Target, a putative transcriptional regulator from Spirochaetales: MKDTNLNFKERLIDELNYRGLSNKEFAQKVGISLNTLGMYLYRGSIPAADVAVKMAQVLNTTAEYLILGTENNKPLPKQSTKTDWQKNEISRIVNSFTPSQLDNFIQIANAYKNAVSENTSSK

Starting design, an 83-residue minibinder: SNVEDELFETIYEAEDELNMKNVKMIEKIIKQIEKNPKELSRIAGKEGIKGALKRLEELAVENTKDEKIKAEIEELFGAIFSQ

Modelled complex:
Amino acid sequence: MKDTNLNFKERLIDELNYRGLSNKEFAQKVGISLNTLGMYLYRGSIPAADVAVKMAQVLNTTAEYLILGTENNKPLPKQSTKTDWQKNEISRIVNSFTPSQLDNFIQIANAYKNAVSENTSSK
Amino acid sequence: SNVEDELFETIYEAEDELNMKNVKMIEKIIKQIEKNPKELSRIAGKEGIKGALKRLEELAVENTKDEKIKAEIEELFGAIFSQ
């Protein structure tokens, strides 16, 4: 990854090149004209938030990655989707807990975390 | 203008079809459209869009010092005129 301060057009160009998408195909999928896409790629324009979200969806990434572009912000679409399901399931379970049940769950979760850490470091 | 939009679209379509993806080359061409809109529109009125495209190539080559970029500009316009 280059400089974390790459601008939007540079990141967009990189994503299109990485995926081998033609500009015309990308423009059609986003719902913009080729001339409008040319403004973003070559003339320094930044799209409105709704267009940026559509671009991100077409590229299977996030608008945060496209607009903000940091080296710590890598898109992980399949892994993120699985992690999102896991987080949602955990949230659903703990939302049914009383406060005392939640305290007990936290103790169990910490014990599991410590057990996993001991297995990797001491054994 | 309509002439400017047609010039932009022609350039973007040609670059896309050739898969050249040379940002510097495209920026050199686009800069000449932005700097010379009245001249290019006048020529388009007299000689059609193809005449304006020929003048655009001349302007882009004249205002580019890098020989590799010049060759790329000429390649792009050669493809445009072949179609």

The site on the target takes in the helical residues Lys9, Ile13, Leu16, Asn17, Asn23, Lys24, Leu34, Asn35, Gly38, Met39, Leu41 and Tyr42, with Leu21, Ser22 and Arg43 in loops. All structures and binding effects here are computed rather than measured, and may be mistaken. Each design replaces binder residues in the incumbent, the best design so far, which at first is the starting design.

## Design 1

Q: Asp16, in the binder's first helix, rests against target Ser22 and Asn23 and hydrogen-bonds to the backbone of Asn23 and Lys24. What does Asp16Leu do?

A: Computed binding goes down sharply, and no reliable pose emerges. Leucine is similar in shape but cannot accept hydrogen bonds, which probably explains the loss.

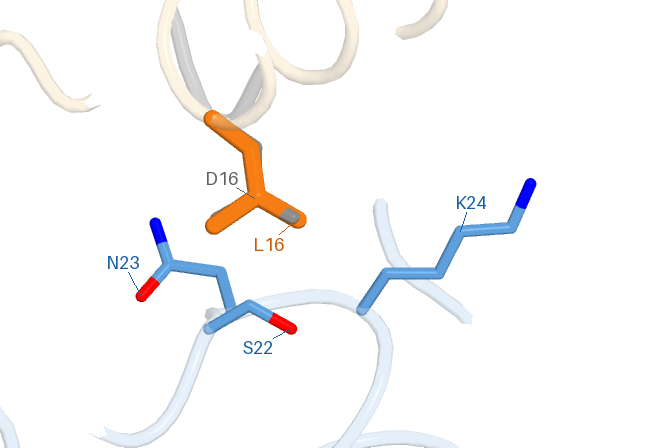
Asp16Leu laid onto the incumbent's pose by target Ser22, Asn23 and Lys24, with the old side chain gray, the new one orange and target residues blue. Dashes in these pictures mark polar contacts in a single prediction; the text follows the consensus of the predictions, so the two can differ.

## Design 2

Q: Tyr12, also in the first helix, lies across target Leu34, Asn35, Gly38 and Tyr42. How does Tyr12Ser fare?

A: Computed binding goes far down, leaving the binder's placement uncertain. Serine is likely too small to cover the surface that target Gly38 leaves open.

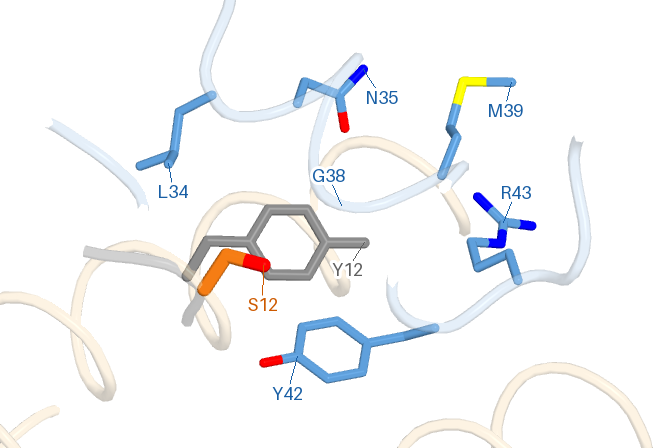
Tyr12Ser with target Leu34, Asn35, Gly38 and Tyr42.

## Design 3

Q: Binder Glu13 touches target Leu34, while Glu27, in the second helix, forms a salt bridge with target Lys9. What follows from Glu13Ala with Glu27Phe?

A: Down goes computed binding, by a wide margin, with no dependable pose. Losing the charge pair may matter, but either replacement could be responsible.

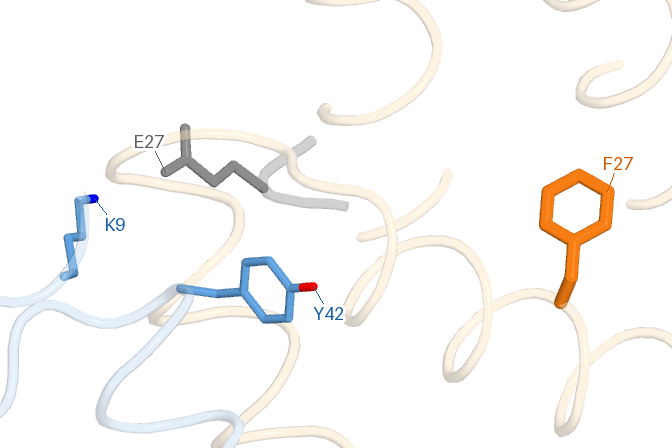
Glu27Phe overlaid on the incumbent's pose near target Lys9 and Tyr42.

## Design 4

Q: The backbone of binder Glu9 hydrogen-bonds to target Asn35, and Ile30, in the second helix, leans on target Arg43. What about Glu9Ala with Ile30Leu?

A: Computed binding goes down. Ala9 only grazes target Asn35, while Leu30 reaches target Tyr42 as well as Arg43. The added packing may not repay the lost bond, though the two effects are not separated.

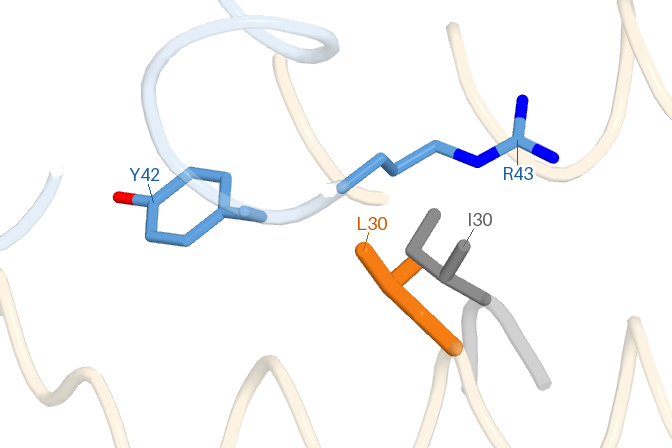
Ile30Leu beside target Tyr42 and Arg43.

## Design 5

Q: Binder Asp5 also bonds to target Asn35 through its backbone, and Val23, early in the second helix, meets target Ile13 and Tyr42. What do Asp5Tyr and Val23Tyr do?

A: Computed binding holds about level, so the incumbent stays. Tyr5 packs against and hydrogen-bonds to target Asn35, and Tyr23 keeps target Ile13 but loses Tyr42. Binder Glu13 gains a salt bridge to target Lys24, and binder Glu15 settles against target Tyr42. Gains and losses may cancel.

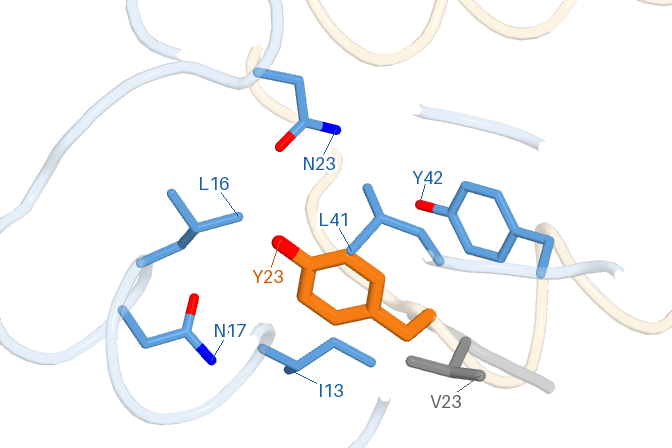
Val23Tyr among target Ile13, Leu16, Leu41 and Tyr42.

## Design 6

Q: Binder Tyr12 covers the patch around target Gly38, and Asp16 holds the backbone of target Asn23 and Lys24. How do Tyr12Met and Asp16Glu fare together?

A: The pair sends computed binding down. Glu16 keeps the backbone bonds and adds a hydrogen bond to target Ser22, but Met12 loses target Leu34 and Asn35. Binder Asp5, Glu9 and Glu13 also let go of that patch, suggesting that the first helix sits less well.

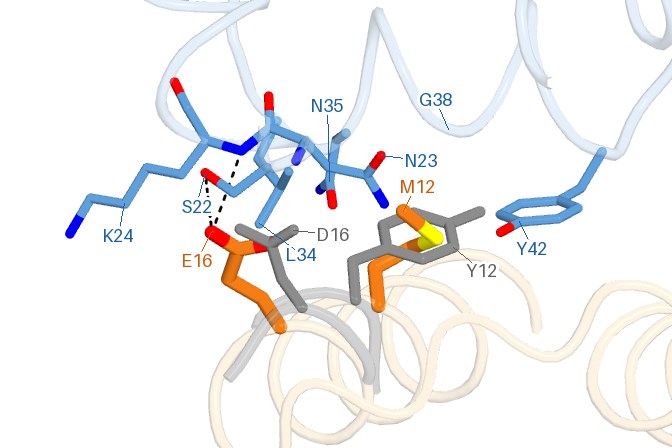
Tyr12Met and Asp16Glu facing target Ser22, Asn23, Lys24, Leu34, Asn35, Gly38 and Tyr42.

## Design 7

Q: Glu17, in the first helix, has no lasting target contact, and Ile30 touches target Arg43. What comes of Glu17Asp with Ile30Val?

A: Computed binding goes up, and both replacements enter the incumbent. Asp17 forms a salt bridge with target Lys24, Val30 still meets target Arg43, and binder Glu27 now lies against target Tyr42. The new charge pair or the smaller valine may help, but neither is tested alone.

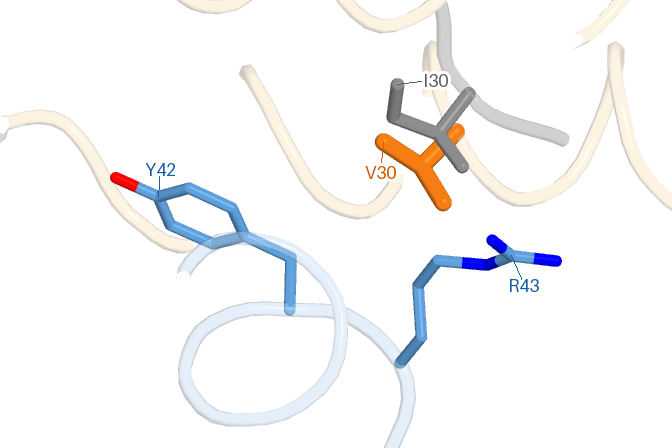
Ile30Val beside target Tyr42 and Arg43.

## Design 8

Q: Binder Asp16, now next to Asp17, still bonds to the backbone of target Asn23 and Lys24. What does Asp16Leu do in this setting?

A: Again computed binding goes down steeply, without a trustworthy pose. The neighbouring aspartate apparently cannot stand in for Asp16.

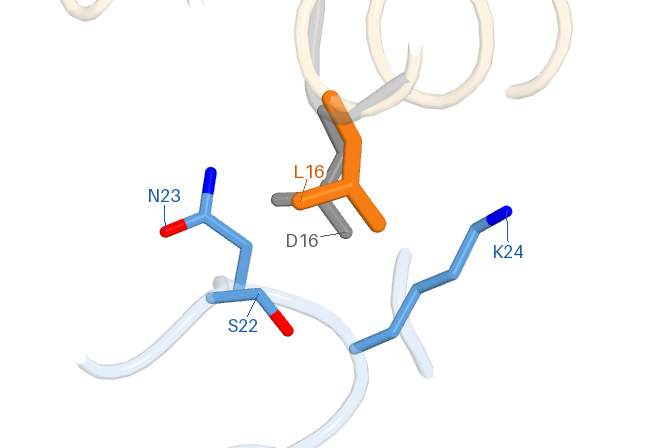
Asp16Leu superimposed on the incumbent's pose by target Ser22, Asn23 and Lys24.

## Design 9

Q: Phe8, in the binder's first helix, lies against target Arg43. What is the effect of Phe8His?

A: It drives computed binding far down, and the pose is unresolved. A smaller, more polar ring is probably a poorer surface for arginine to rest on.

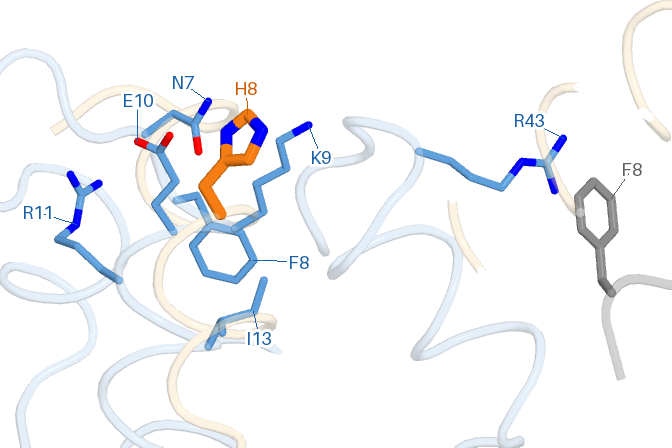
Binder Phe8His laid onto the incumbent's pose, with target Lys9, Ile13 and Arg43.

## Design 10

Q: In the first helix, Glu15 hydrogen-bonds to target Tyr42, and Asp16 to the backbone of target Asn23 and Lys24. What happens with Glu15Leu and Asp16His?

A: Computed binding goes down heavily, and the binder cannot be placed with confidence. Both carboxylates are gone. The leucine designs suggest that losing Asp16 could suffice, so the cost of Glu15Leu is unknown.

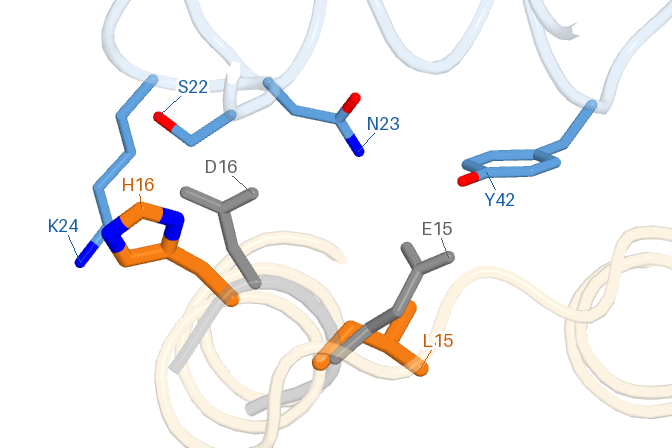
Glu15Leu and Asp16His overlaid on the incumbent's pose near target Ser22, Asn23, Lys24 and Tyr42.

## Design 11

Q: Lys21, in the loop between the binder's first two helices, touches target Asn17, and Val23 contacts target Ile13 and Tyr42. What about Lys21Arg with Val23Met?

A: Up goes computed binding, and both are carried forward. Arg21 lies along target Ile13 and Leu16 and hydrogen-bonds to target Asn17, Asn23 and the Leu21 backbone. Met23 meets target Lys9, Glu10 and Ile13 but leaves Tyr42. Arginine's branched, donor-rich tip is a plausible cause, though methionine may contribute.

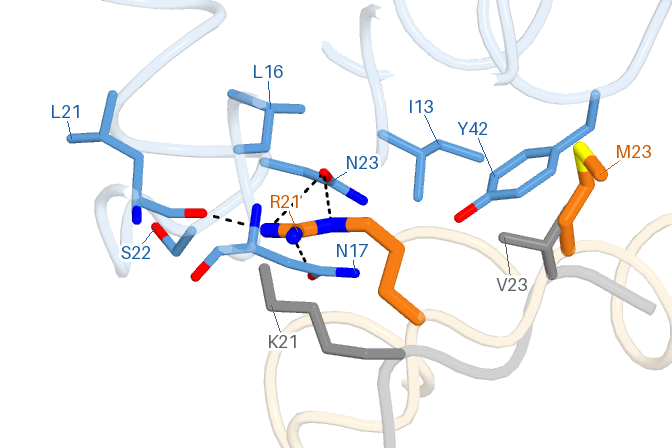
Lys21Arg and Val23Met with target Ile13, Leu16, Asn17, Leu21, Asn23 and Tyr42.

## Design 12

Q: Binder Met23 sits against target Lys9, Glu10 and Ile13. How does Met23Pro fare?

A: Computed binding goes up, making this the incumbent. Pro23 touches target Ile13 and regains Tyr42. Its compact ring seems to suit this nonpolar spot, and proline is often comfortable at the start of a helix.

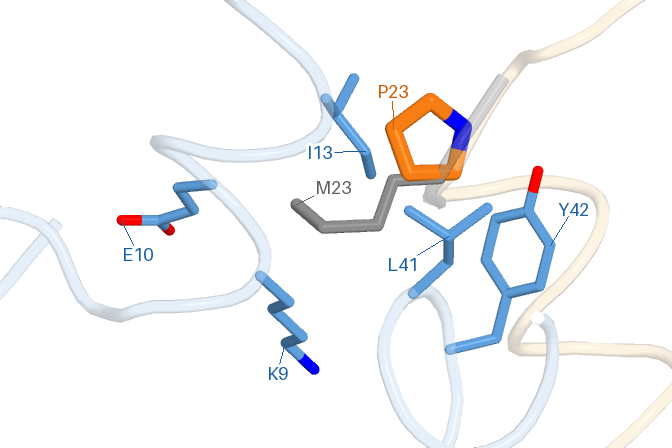
Met23Pro among target Lys9, Glu10, Ile13 and Tyr42.

## Design 13

Q: Binder Asp16 bonds to the backbone of target Asn23 and Lys24, and Arg21 to target Asn17, Leu21 and Asn23. What do Asp16Pro and Arg21Ala do?

A: They take computed binding far down, with no credible pose. Neither new side chain can make those bonds, and proline may also distort the first helix.

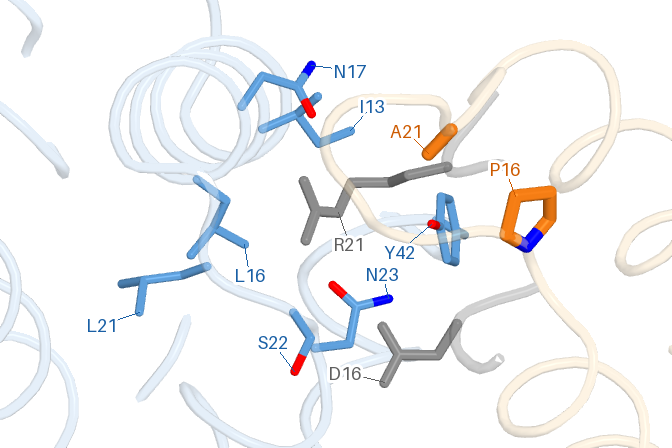
Asp16Pro and Arg21Ala laid onto the incumbent's pose near target Asn17, Leu21, Ser22 and Asn23.

## Design 14

Q: Binder Glu13 touches target Leu34 and pairs with target Lys24, while Val30 meets target Arg43. What follows from Glu13Trp with Val30Tyr?

A: Computed binding goes down a long way, and no clear pose is found. Tryptophan cannot keep the salt bridge, and either large ring might crowd the interface.

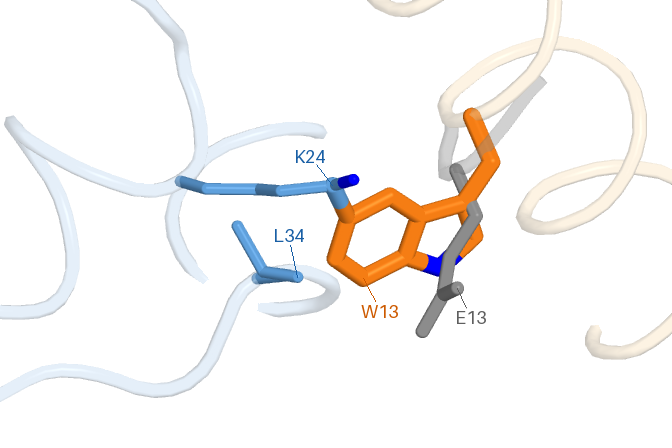
Glu13Trp beside target Lys24 and Leu34.

## Design 15

Q: Binder Arg21 spans target Ile13, Leu16, Asn17, Leu21 and Asn23, and Glu27 pairs with target Lys9 while touching Tyr42. What about Arg21Val with Glu27Gln?

A: Computed binding goes down sharply. Val21 reaches only target Asn17, and Gln27 only target Tyr42. Binder Asp16, Asp17 and Pro23 also lose target Ser22, Lys24 and Tyr42, respectively. Removing the hydrogen bonds and salt bridge together seems to loosen the wider interface.

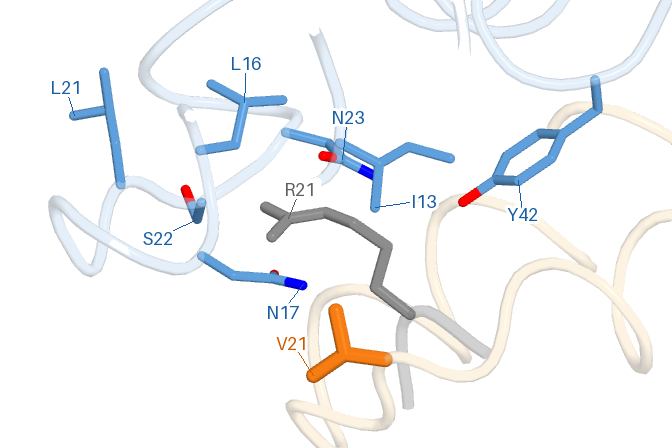
Arg21Val with target Ile13, Leu16, Asn17, Leu21 and Asn23.

## Design 16

Q: Binder Pro23 rests on target Ile13 and Tyr42. What does Pro23Ala do?

A: With alanine, computed binding goes down. Ala23 keeps target Tyr42 but loses Ile13, probably because a methyl group is too small to span both.

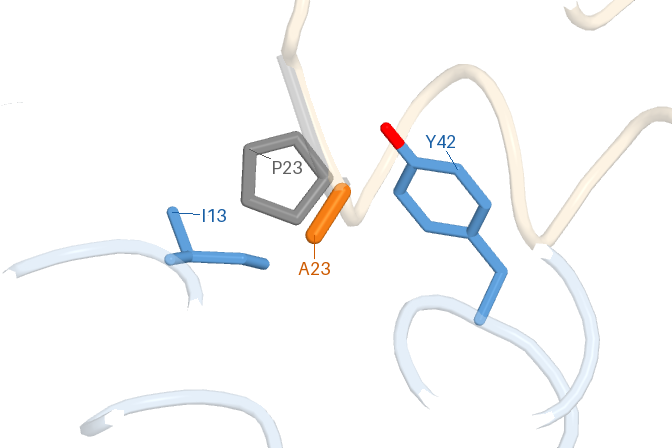
Pro23Ala beside target Ile13 and Tyr42.

## Design 17

Q: Binder Phe8 presses on target Arg43. How does Phe8Trp fare?

A: Computed binding goes down. Trp8 still meets target Arg43, so the contacts do not explain the drop.

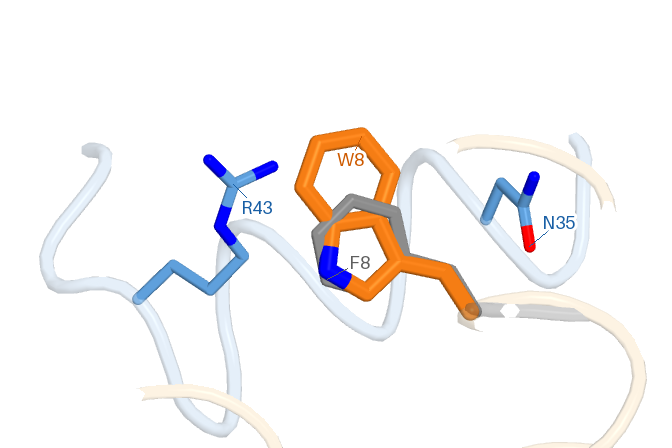
Phe8Trp with target Asn35 and Arg43.

## What the target wants

The best overall is design 12, whose computed binding is far above that of the start. It differs by Glu17Asp, Lys21Arg, Val23Pro and Ile30Val.

Final sequence: SNVEDELFETIYEAEDDLNMRNPKMIEKIVKQIEKNPKELSRIAGKEGIKGALKRLEELAVENTKDEKIKAEIEELFGAIFSQ

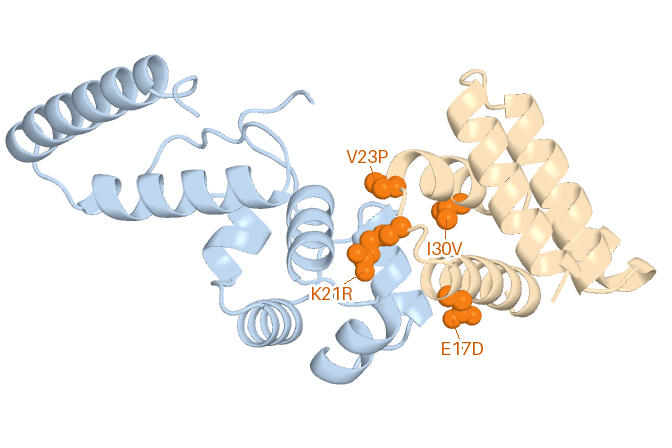
The final complex, target pale blue and binder pale orange, with side chains that differ from the start as orange spheres.

In the binder's first helix, the predictions favor Phe8 against target Arg43, Tyr12 over target Gly38 and its neighbours, and the short carboxylate of Asp16 at the backbone of target Asn23 and Lys24. Around these, acidic Glu13 and Asp17 pair with target Lys24, and Glu15 bonds to target Asn23 and Tyr42.

In the loop they favor Arg21, which both packs and donates hydrogen bonds. In the second helix they favor compact nonpolar side chains, with Pro23, Ile26 and Val30 covering target Ile13, Tyr42 and Arg43, while Glu27 and Glu34 pair with target Lys9 and Arg43. Support is firmest at binder positions 8, 12, 16 and 23, where single replacements are tested.

The predictions argue against replacing Asp16, shrinking Tyr12 or Pro23, or swapping Phe8 for histidine or tryptophan. On the weaker evidence of paired replacements, they also discourage removing Arg21 or the acids facing the target's lysines, and putting large rings at binder positions 13, 27 and 30.